# Nanobody replacements against a GspE N-terminal domain

The nanobody covered a surface of helices, loops and strands, mixing exposed aromatic and aliphatic side chains with charged ones. That surface belonged to a type II secretion system protein GspE N-terminal domain-containing protein from a marine sediment metagenome. All structures here were modeled, so every effect on binding is a prediction rather than a measurement.

Target sequence: MLIYYKIITPEQLEEGLKIQKNKGKRIGEILIYLGRVTQDEINWILGKQLNLPYVQVNADNIDIQLSKNISEDILKKFKVIPIMELNDELVVAMADPTDEEAIEMIKGITKKKLKFVLASFENIEETIHRIFSNKDN

Starting nanobody: QVQLQESGGGLVQAGGSLRLSCAASGSIDSFDAAGWYRQAPGKQREFVAISHDDSPTDAGSVKGRFTISRDNAKNTVYLQMNSLEPEDTAVYYCNVDADYDSYWGQGTQVTVSA

Predicted starting complex, target first:
């Protein structure tokens, strides 16, 4: 909740609170539905509080072989994508830097030390789609 | 090694404008993202504006007054600040993400007098 005050105006927040009173949904969901803030903006600000760098990813600038052993559904569900291995660490892009379930899941699957970087939700989804649309044996 | 240098700060009267610049030196080909943060005395550093790709986002307290932009050929990011108010008084820091790392400048002081 507090992070929303950093992105939106007081008038936009008041608009969302009026709707929340009638709908019973969380204020963040309402503000996103109204287009006042995006989930990526929220996640980016949270990621900077954790000192995570933002990275623009695509299927052409990552090691797509790292994704072969992970199901497409898991990558989509947790909004993560492996990028590269560097110095015995696996660099993983994530959309939600606070998603502890996602962190534990990718750690358990890969069994490697992880370094996280932040990428937009759309950037990760598009990259996953491109990787898994080219099915070669 | 990458270093960021902010400039363009100073003293301005309320209602005035300033343009901050942040030039990157070192081995950076391009920015993945750029942003501006500020810290007023006795307060925590707060988000001001970001740009990733072509999608700028401003903090609510500065929406419509500040505009972030980038010149990738010069490895420089800008913050155009209009309609300044005394509440905007702070040290402004630029942040650049490139090559899987995050870089911060040392800050430039902006002081807005009533």
């Amino acid at each position: 909740m507090l992070i929303y005050y950093k992105i939106i105006t007081p008038e936009q927040l008041e608009e969302g609170l009026k709707i929340q009173k009638n709908k019973g949904k969380r204020i963040g969901e309402i503000l996103i539905y109204l287009g006042r803030v995006t989930q990526d903006e929220i996640n980016w600000i949270l990621g900077k509080q954790l000192n995570l760098p933002y990275v623009q990813v695509n299927a052409d600038n990552i090691d797509i072989q790292l994704s072969k052993n992970i199901s497409e559904d898991i990558l989509k569900k947790f909004k993560v994508i492996p990028i590269m291995e560097l110095n015995d660490e696996l660099v993983v892009a994530m959309a939600d830097p606070t998603d502890e379930e996602a962190i534990e899941m990718i750690k358990g699957i890969t069994k490697k030390k992880l370094k996280f970087v932040l990428a937009s939700f759309e950037n990760i989804e598009e990259t996953i789609h491109r990787i898994f649309s080219n099915k070669d044996n | 090694q990458v270093q960021l240098q902010e400039s363009g700060g100073g003293l301005v009267q309320a209602g005035g404008s300033l343009r901050l610049s942040c030039a990157a030196s070192g081995s950076i080909d391009s920015f993945d993202a750029a942003g501006w943060y500020r810290q007023a005395p006795g307060k925590q550093r707060e988000f001001v504006a970001i740009s990733h790709d072509d999608s700028p986002t401003d903090a609510g307290s500065v929406k419509g007054r500040f505009t972030i932009s980038r010149d990738n050929a010069k490895n420089t990011v800008y913050l155009q600040m209009n309609s300044l108010e005394p509440e905007d008084t702070a040290v402004y820091y630029c942040n650049v993400d490139a090559d899987y790392d995050s870089y911060w400048g040392q800050g430039t002081q902006v002081t807005v007098s009533a």

Numbering ran sequentially along each chain rather than following an antibody scheme. Each step made two replacements in the nanobody and was compared with the current lead, initially the starting design.

## Tyrosine in place of Asp97, phenylalanine in place of Tyr100

In CDR3, Asp97 formed a salt bridge with the target's Lys48, lay against Pro53 and Tyr54, and hydrogen-bonded to the Tyr54 backbone. Tyr100 rested on the target's Val55, Ile83 and Met84. The variant scored far below the current lead and could not be placed confidently. Losing the charge opposite Lys48 was a plausible cause, though the replacements were not separated.

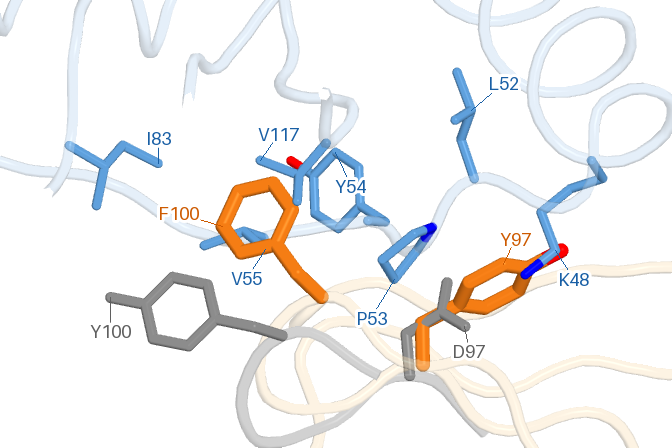
Tyr97 and Phe100 near the target's Lys48, Tyr54 and Ile83, with old side chains gray, new ones orange and target residues blue. Here and below, any dashes link polar atoms that lie close in one sampled model; the discussion ignores those that don't recur across predictions.

## Alanine in place of Asp32, tryptophan in place of Ser102

Asp32, in CDR1, touched the target's Tyr54 and Val55 and made backbone-mediated hydrogen bonds with Gln56. Ser102, in CDR3, hydrogen-bonded to the target's Lys48 beside Pro53. Predicted affinity decreased sharply, and no reliable complex emerged. Alanine offered less surface, while tryptophan may have been too bulky for serine's niche.

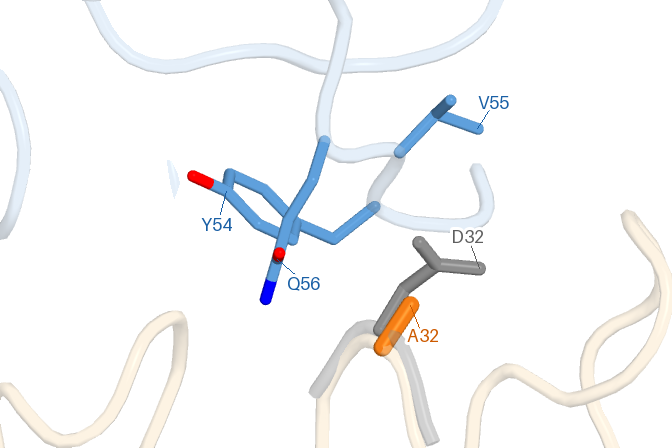
Ala32 beside the target's Tyr54, Val55 and Gln56.

## Isoleucine in place of Thr57, leucine in place of Asp58

In CDR2, Thr57 touched and hydrogen-bonded to the target's Glu41, while Asp58 only grazed the target's Ile7. Predicted affinity was essentially unchanged, and the current lead stayed. Ile57 kept the packing without the hydrogen bond, suggesting that bond was dispensable, and Leu58 remained peripheral. The binder's Ala33 gained contact with the target's Trp44, while Asp32 lost a backbone bond to the target's Gln56.

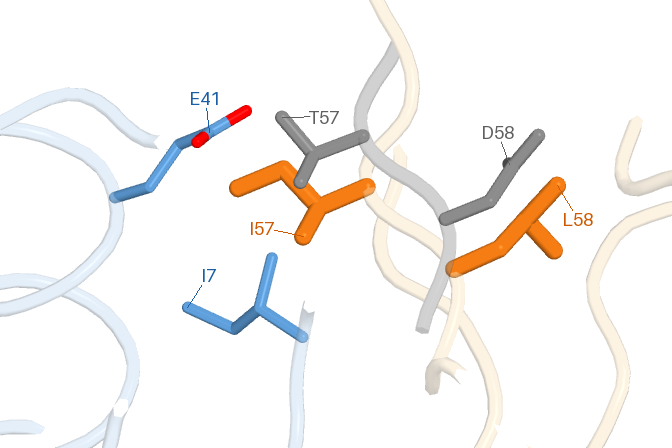
Ile57 and Leu58 with the target's Ile7 and Glu41.

## Glutamine in place of Asn95, tryptophan in place of Ser102

Both original CDR3 residues hydrogen-bonded to the target's Lys48, and Ser102 also met Pro53. This was a much poorer predicted binder, with an uncertain pose. Larger side chains may have crowded the lysine, although tryptophan alone could have been responsible.

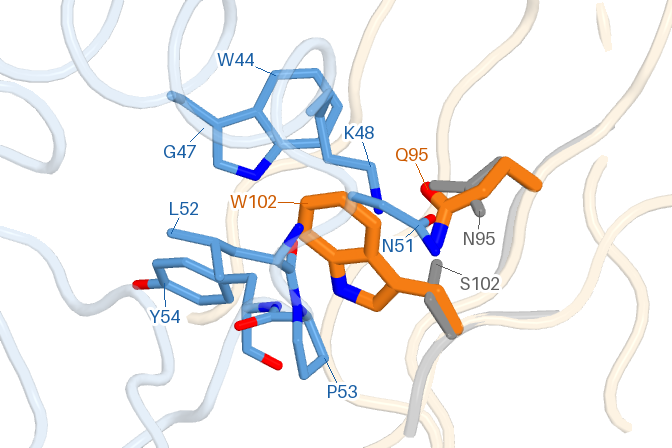
Gln95 and Trp102 around the target's Lys48 and Pro53.

## Lysine in place of Tyr100, glycine in place of Asp101

Tyr100 covered the target's Val55, Ile83 and Met84, and its neighbor Asp101 paired with the target's Lys115. The design scored far below the current lead and lacked a dependable pose. Putting a charge on a hydrophobic patch and removing a salt bridge could each have been costly.

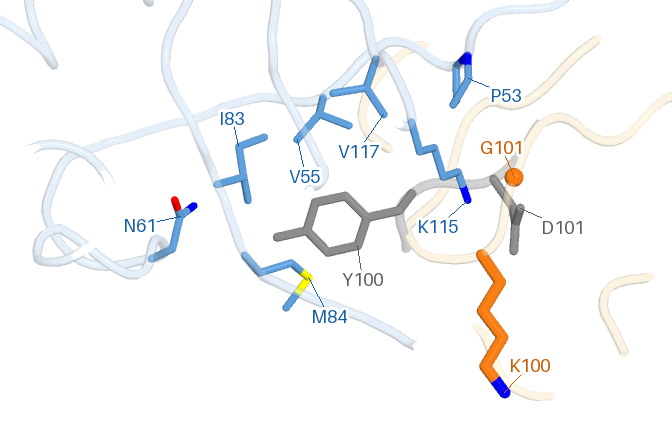
Lys100 and Gly101 near the target's Ile83, Met84 and Lys115.

## Glutamate in place of Asp53, valine in place of Ala59

In CDR2, Asp53 lay against the target's Gln56 and hydrogen-bonded to it, while Ala59 brushed the target's Lys6 and Ile7. A large decrease in predicted affinity followed, without a confident placement. Valine might have disturbed the backbone bonds from the binder's adjacent Gly60 to Lys6 and Ile7, or glutamate might have been too long.

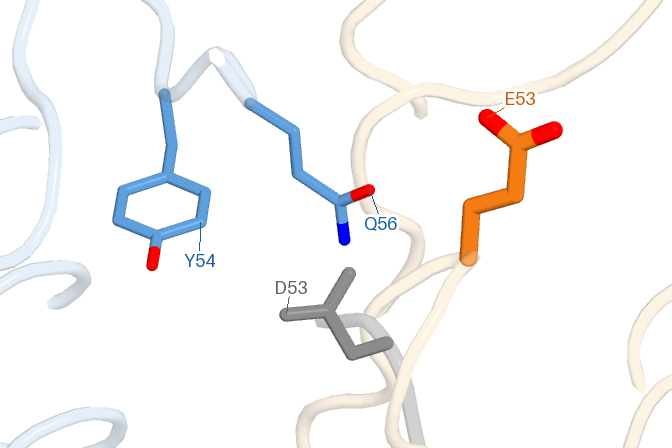
Glu53 beside the target's Tyr54 and Gln56.

## Lysine in place of Asp32, glycine in place of Asp53

Both aspartates hydrogen-bonded with the target's Gln56, and Asp32 also touched Tyr54 and Val55. The result was a far poorer predicted binder whose position was unresolved. Lysine may have suited the largely nonpolar surface badly, but glycine's share was unknown.

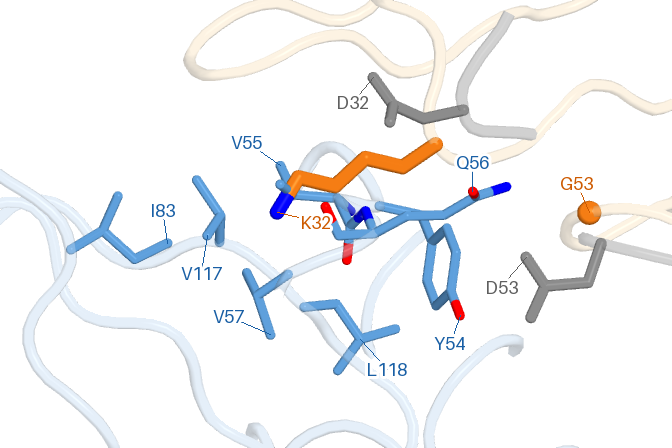
Lys32 and Gly53 near the target's Tyr54, Val55 and Gln56.

## Glutamate in place of Asp58, glutamate in place of Asp97

Asp58 scarcely reached the target's Ile7, whereas Asp97 engaged the target's Lys48, Pro53 and Tyr54. Predicted affinity decreased steeply, and no trustworthy pose was found. Both charges were preserved, so length probably mattered: an extra methylene at 97 could have prevented one carboxylate from serving both Lys48 and the Tyr54 backbone.

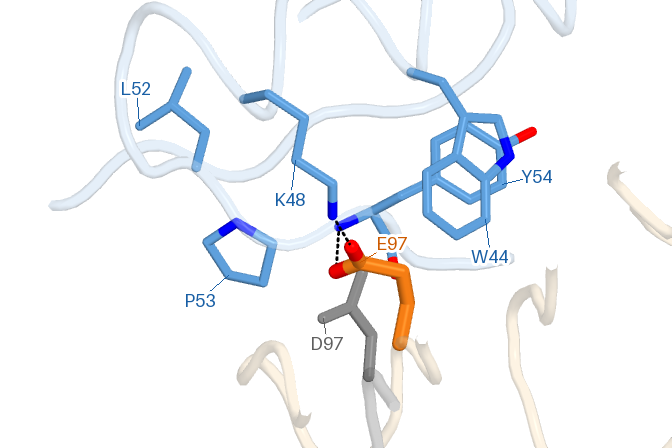
Glu97 with the target's Lys48, Pro53 and Tyr54.

## Asparagine in place of His52, glycine in place of Asp53

In CDR2, His52 packed against and hydrogen-bonded to the target's Tyr54, and Asp53 did likewise with Gln56. This variant scored above the current lead and replaced it, carrying both changes forward.

Asn52 kept the Tyr54 interactions, reached the target's Trp44 and formed a backbone hydrogen bond to Gln56. Gly53 made no lasting contact. The binder's Ala33 gained the target's Trp44 and Phe47 gained Lys6 and Ile7, while Asp32 left Tyr54. A smaller amide beside a flexible glycine may have let the loop settle closer. Glycine's tolerance here also cast suspicion on the earlier Lys32.

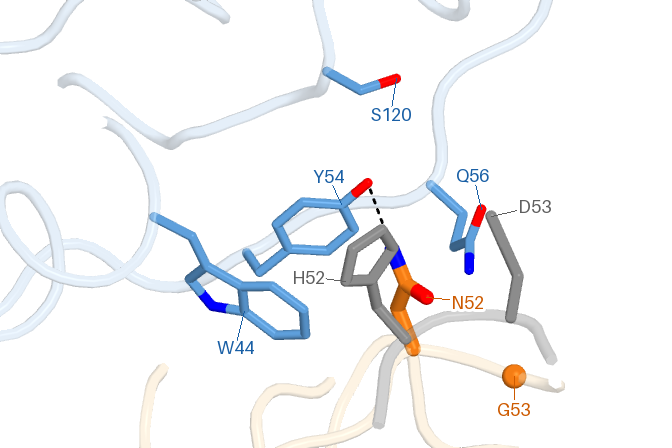
Asn52 and Gly53 with the target's Trp44, Tyr54 and Gln56.

## Lysine in place of Asp32, glutamine in place of Ser51

Asp32 now lay on the target's Val55 and Gln56, still hydrogen-bonding with the latter, and Ser51 in CDR2 skimmed the target's Trp44. The pair scored far below the current lead, with no credible placement. Lys32 was again suspect, though glutamine could have distorted CDR2.

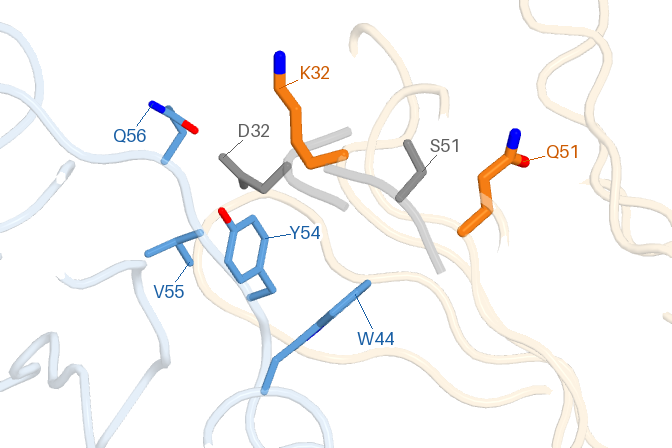
Lys32 and Gln51 near the target's Trp44, Val55 and Gln56.

## Serine in place of Thr57, histidine in place of Asn95

Thr57 hydrogen-bonded to the target's Glu41, and Asn95 to the target's Lys48. Predicted affinity decreased greatly, leaving the pose in doubt. Since position 57 had accepted isoleucine, a ring crowding Lys48 seemed the likelier cause, although serine also gave up some packing surface.

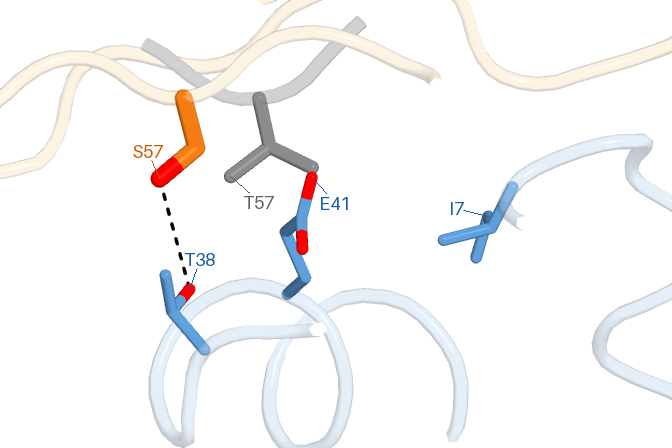
Ser57 near the target's Thr38 and Glu41.

## Tyrosine in place of Asp32, tyrosine in place of Asn52

Asp32 met the target's Val55 and Gln56, while Asn52 contacted the target's Trp44, Tyr54 and Gln56. The double tyrosine was a much poorer predicted binder and had no convincing pose. A large ring may not have fitted the space asparagine occupied; Tyr32's contribution was unresolved.

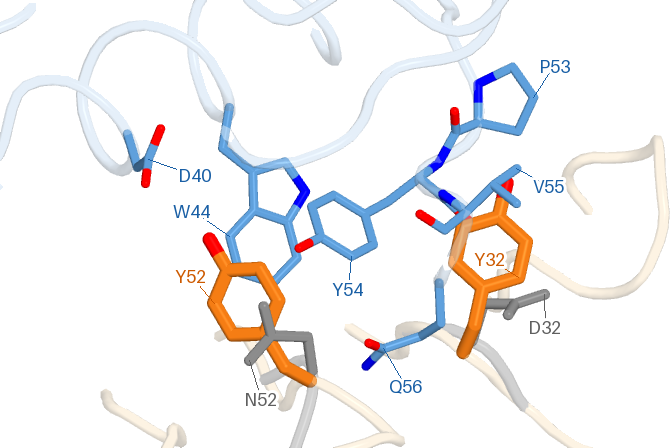
Tyr32 and Tyr52 around the target's Trp44, Tyr54 and Gln56.

## Glutamine in place of Tyr100, asparagine in place of Ser102

Tyr100 lay on the target's Val55, Ile83 and Met84, with a backbone hydrogen bond to Lys115. Ser102 engaged the target's Lys48 and Pro53. The variant scored well below the current lead, a large drop, and could not be positioned reliably. Glutamine probably covered the hydrophobic patch poorly, and asparagine may have outgrown serine's space.

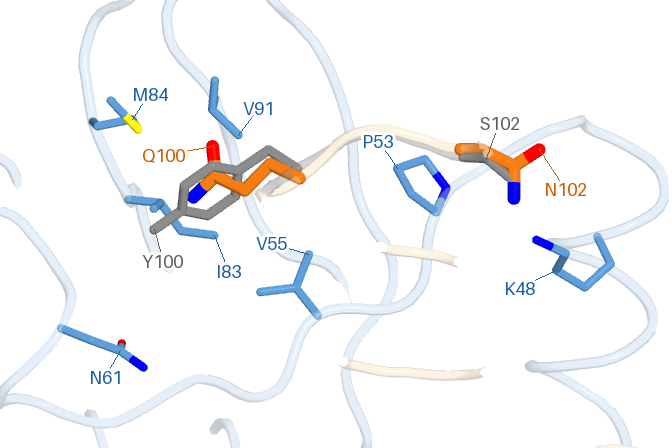
Gln100 and Asn102 near the target's Lys48, Ile83 and Met84.

## Phenylalanine in place of Asp32, leucine in place of Asp58

Asp32 touched the target's Val55 and hydrogen-bonded with Gln56, while Asp58 hardly met the target's Ile7. Predicted affinity increased, and both replacements entered the current lead.

Phe32 packed against Val55 and Gln56 without the hydrogen bonds, Leu58 stayed marginal, and the binder's framework Tyr37 gained contact with the target's Lys48. A nonpolar ring plausibly suited Val55 better than a carboxylate. Leu58's earlier appearance in a neutral pair pointed toward Phe32, without isolating it.

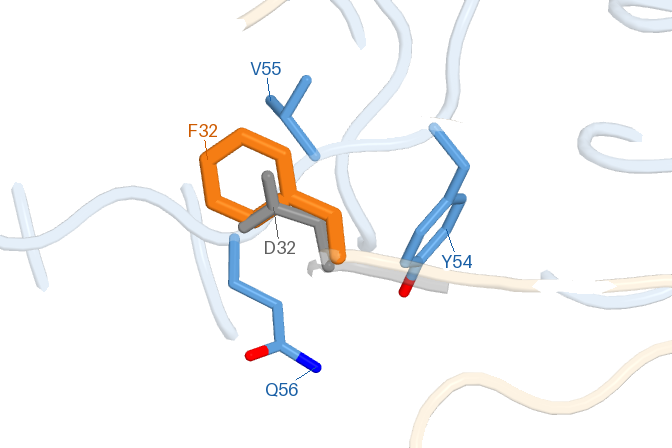
Phe32 against the target's Tyr54, Val55 and Gln56.

## Tyrosine in place of Ile50, tryptophan in place of Tyr100

Ile50, in CDR2, rested on the target's Trp44, and Tyr100 on the target's Val55, Ile83 and Met84. This was a poorer predicted binder than the current lead.

Tyr50 still met Trp44, as now did the binder's Phe47, and Trp100 additionally reached the target's Val57, Asn61 and Val117. However, the binder's Ala33 lost Trp44 and Tyr54, and Tyr37 lost Lys48. The larger rings may have bought local contact by displacing the interface's center.

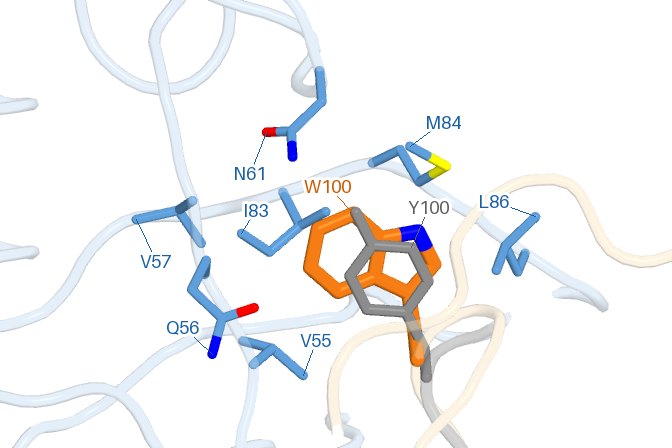
Trp100 among the target's Val55, Val57, Asn61, Ile83 and Met84.

## Arginine in place of Ser51, glycine in place of Asn95

Ser51 lightly touched the target's Trp44, and Asn95 hydrogen-bonded to the target's Lys48. Predicted affinity decreased sharply. Neither new residue held a steady contact. The binder's Phe47 gained the target's Trp44, but Asn52 lost it, and Ala33 lost both Trp44 and Tyr54. Removing a Lys48 partner and enlarging position 51 may each have loosened the fit.

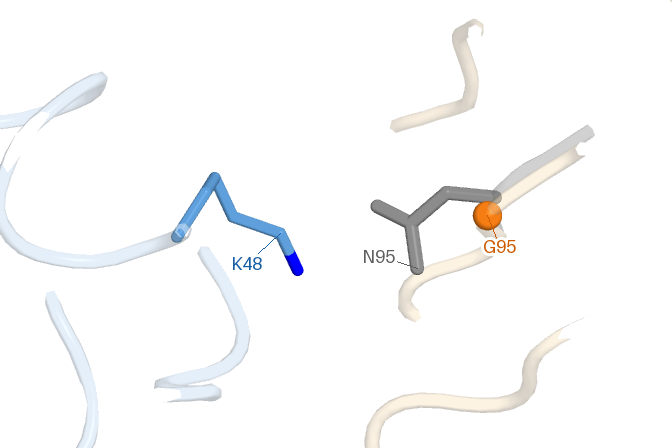
Gly95 opposite the target's Lys48.

## What the predictions favored for this target

The best design carried Phe32, Asn52, Gly53 and Leu58. It scored far above the start, with a confidently modeled interface.

Final nanobody: QVQLQESGGGLVQAGGSLRLSCAASGSIDSFFAAGWYRQAPGKQREFVAISNGDSPTLAGSVKGRFTISRDNAKNTVYLQMNSLEPEDTAVYYCNVDADYDSYWGQGTQVTVSA

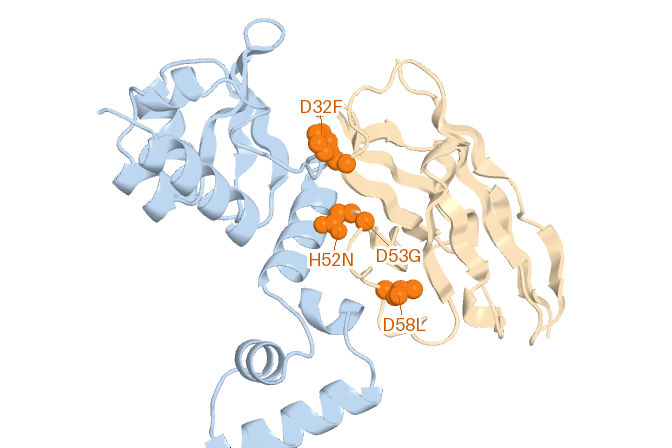
The whole final complex, target pale blue and binder pale orange, with side chains differing from the start as orange spheres.

The predictions favored short polar partners for the target's Lys48, namely the binder's Asn95, Asp97 and Ser102, plus Asp101 opposite the target's Lys115. Every pair altering one of these scored far lower. Compact residues, Ala33, Ile50 and Asn52, suited the target's Trp44 and Tyr54 region, with Gly53 alongside. Aromatic rings, Phe32 and Tyr100, suited the target's Val55 and its patch with Ile83 and Met84. At the edge, the binder's Gly60 supplied backbone bonds to the target's Lys6 and Ile7, while positions 57 and 58 tolerated aliphatic side chains.

Because replacements came in pairs, individual preferences remained inferences. The predictions argued against lysine at 32, lysine or glutamine at 100, long side chains at 51, and extra bulk around the target's Lys48 and Trp44.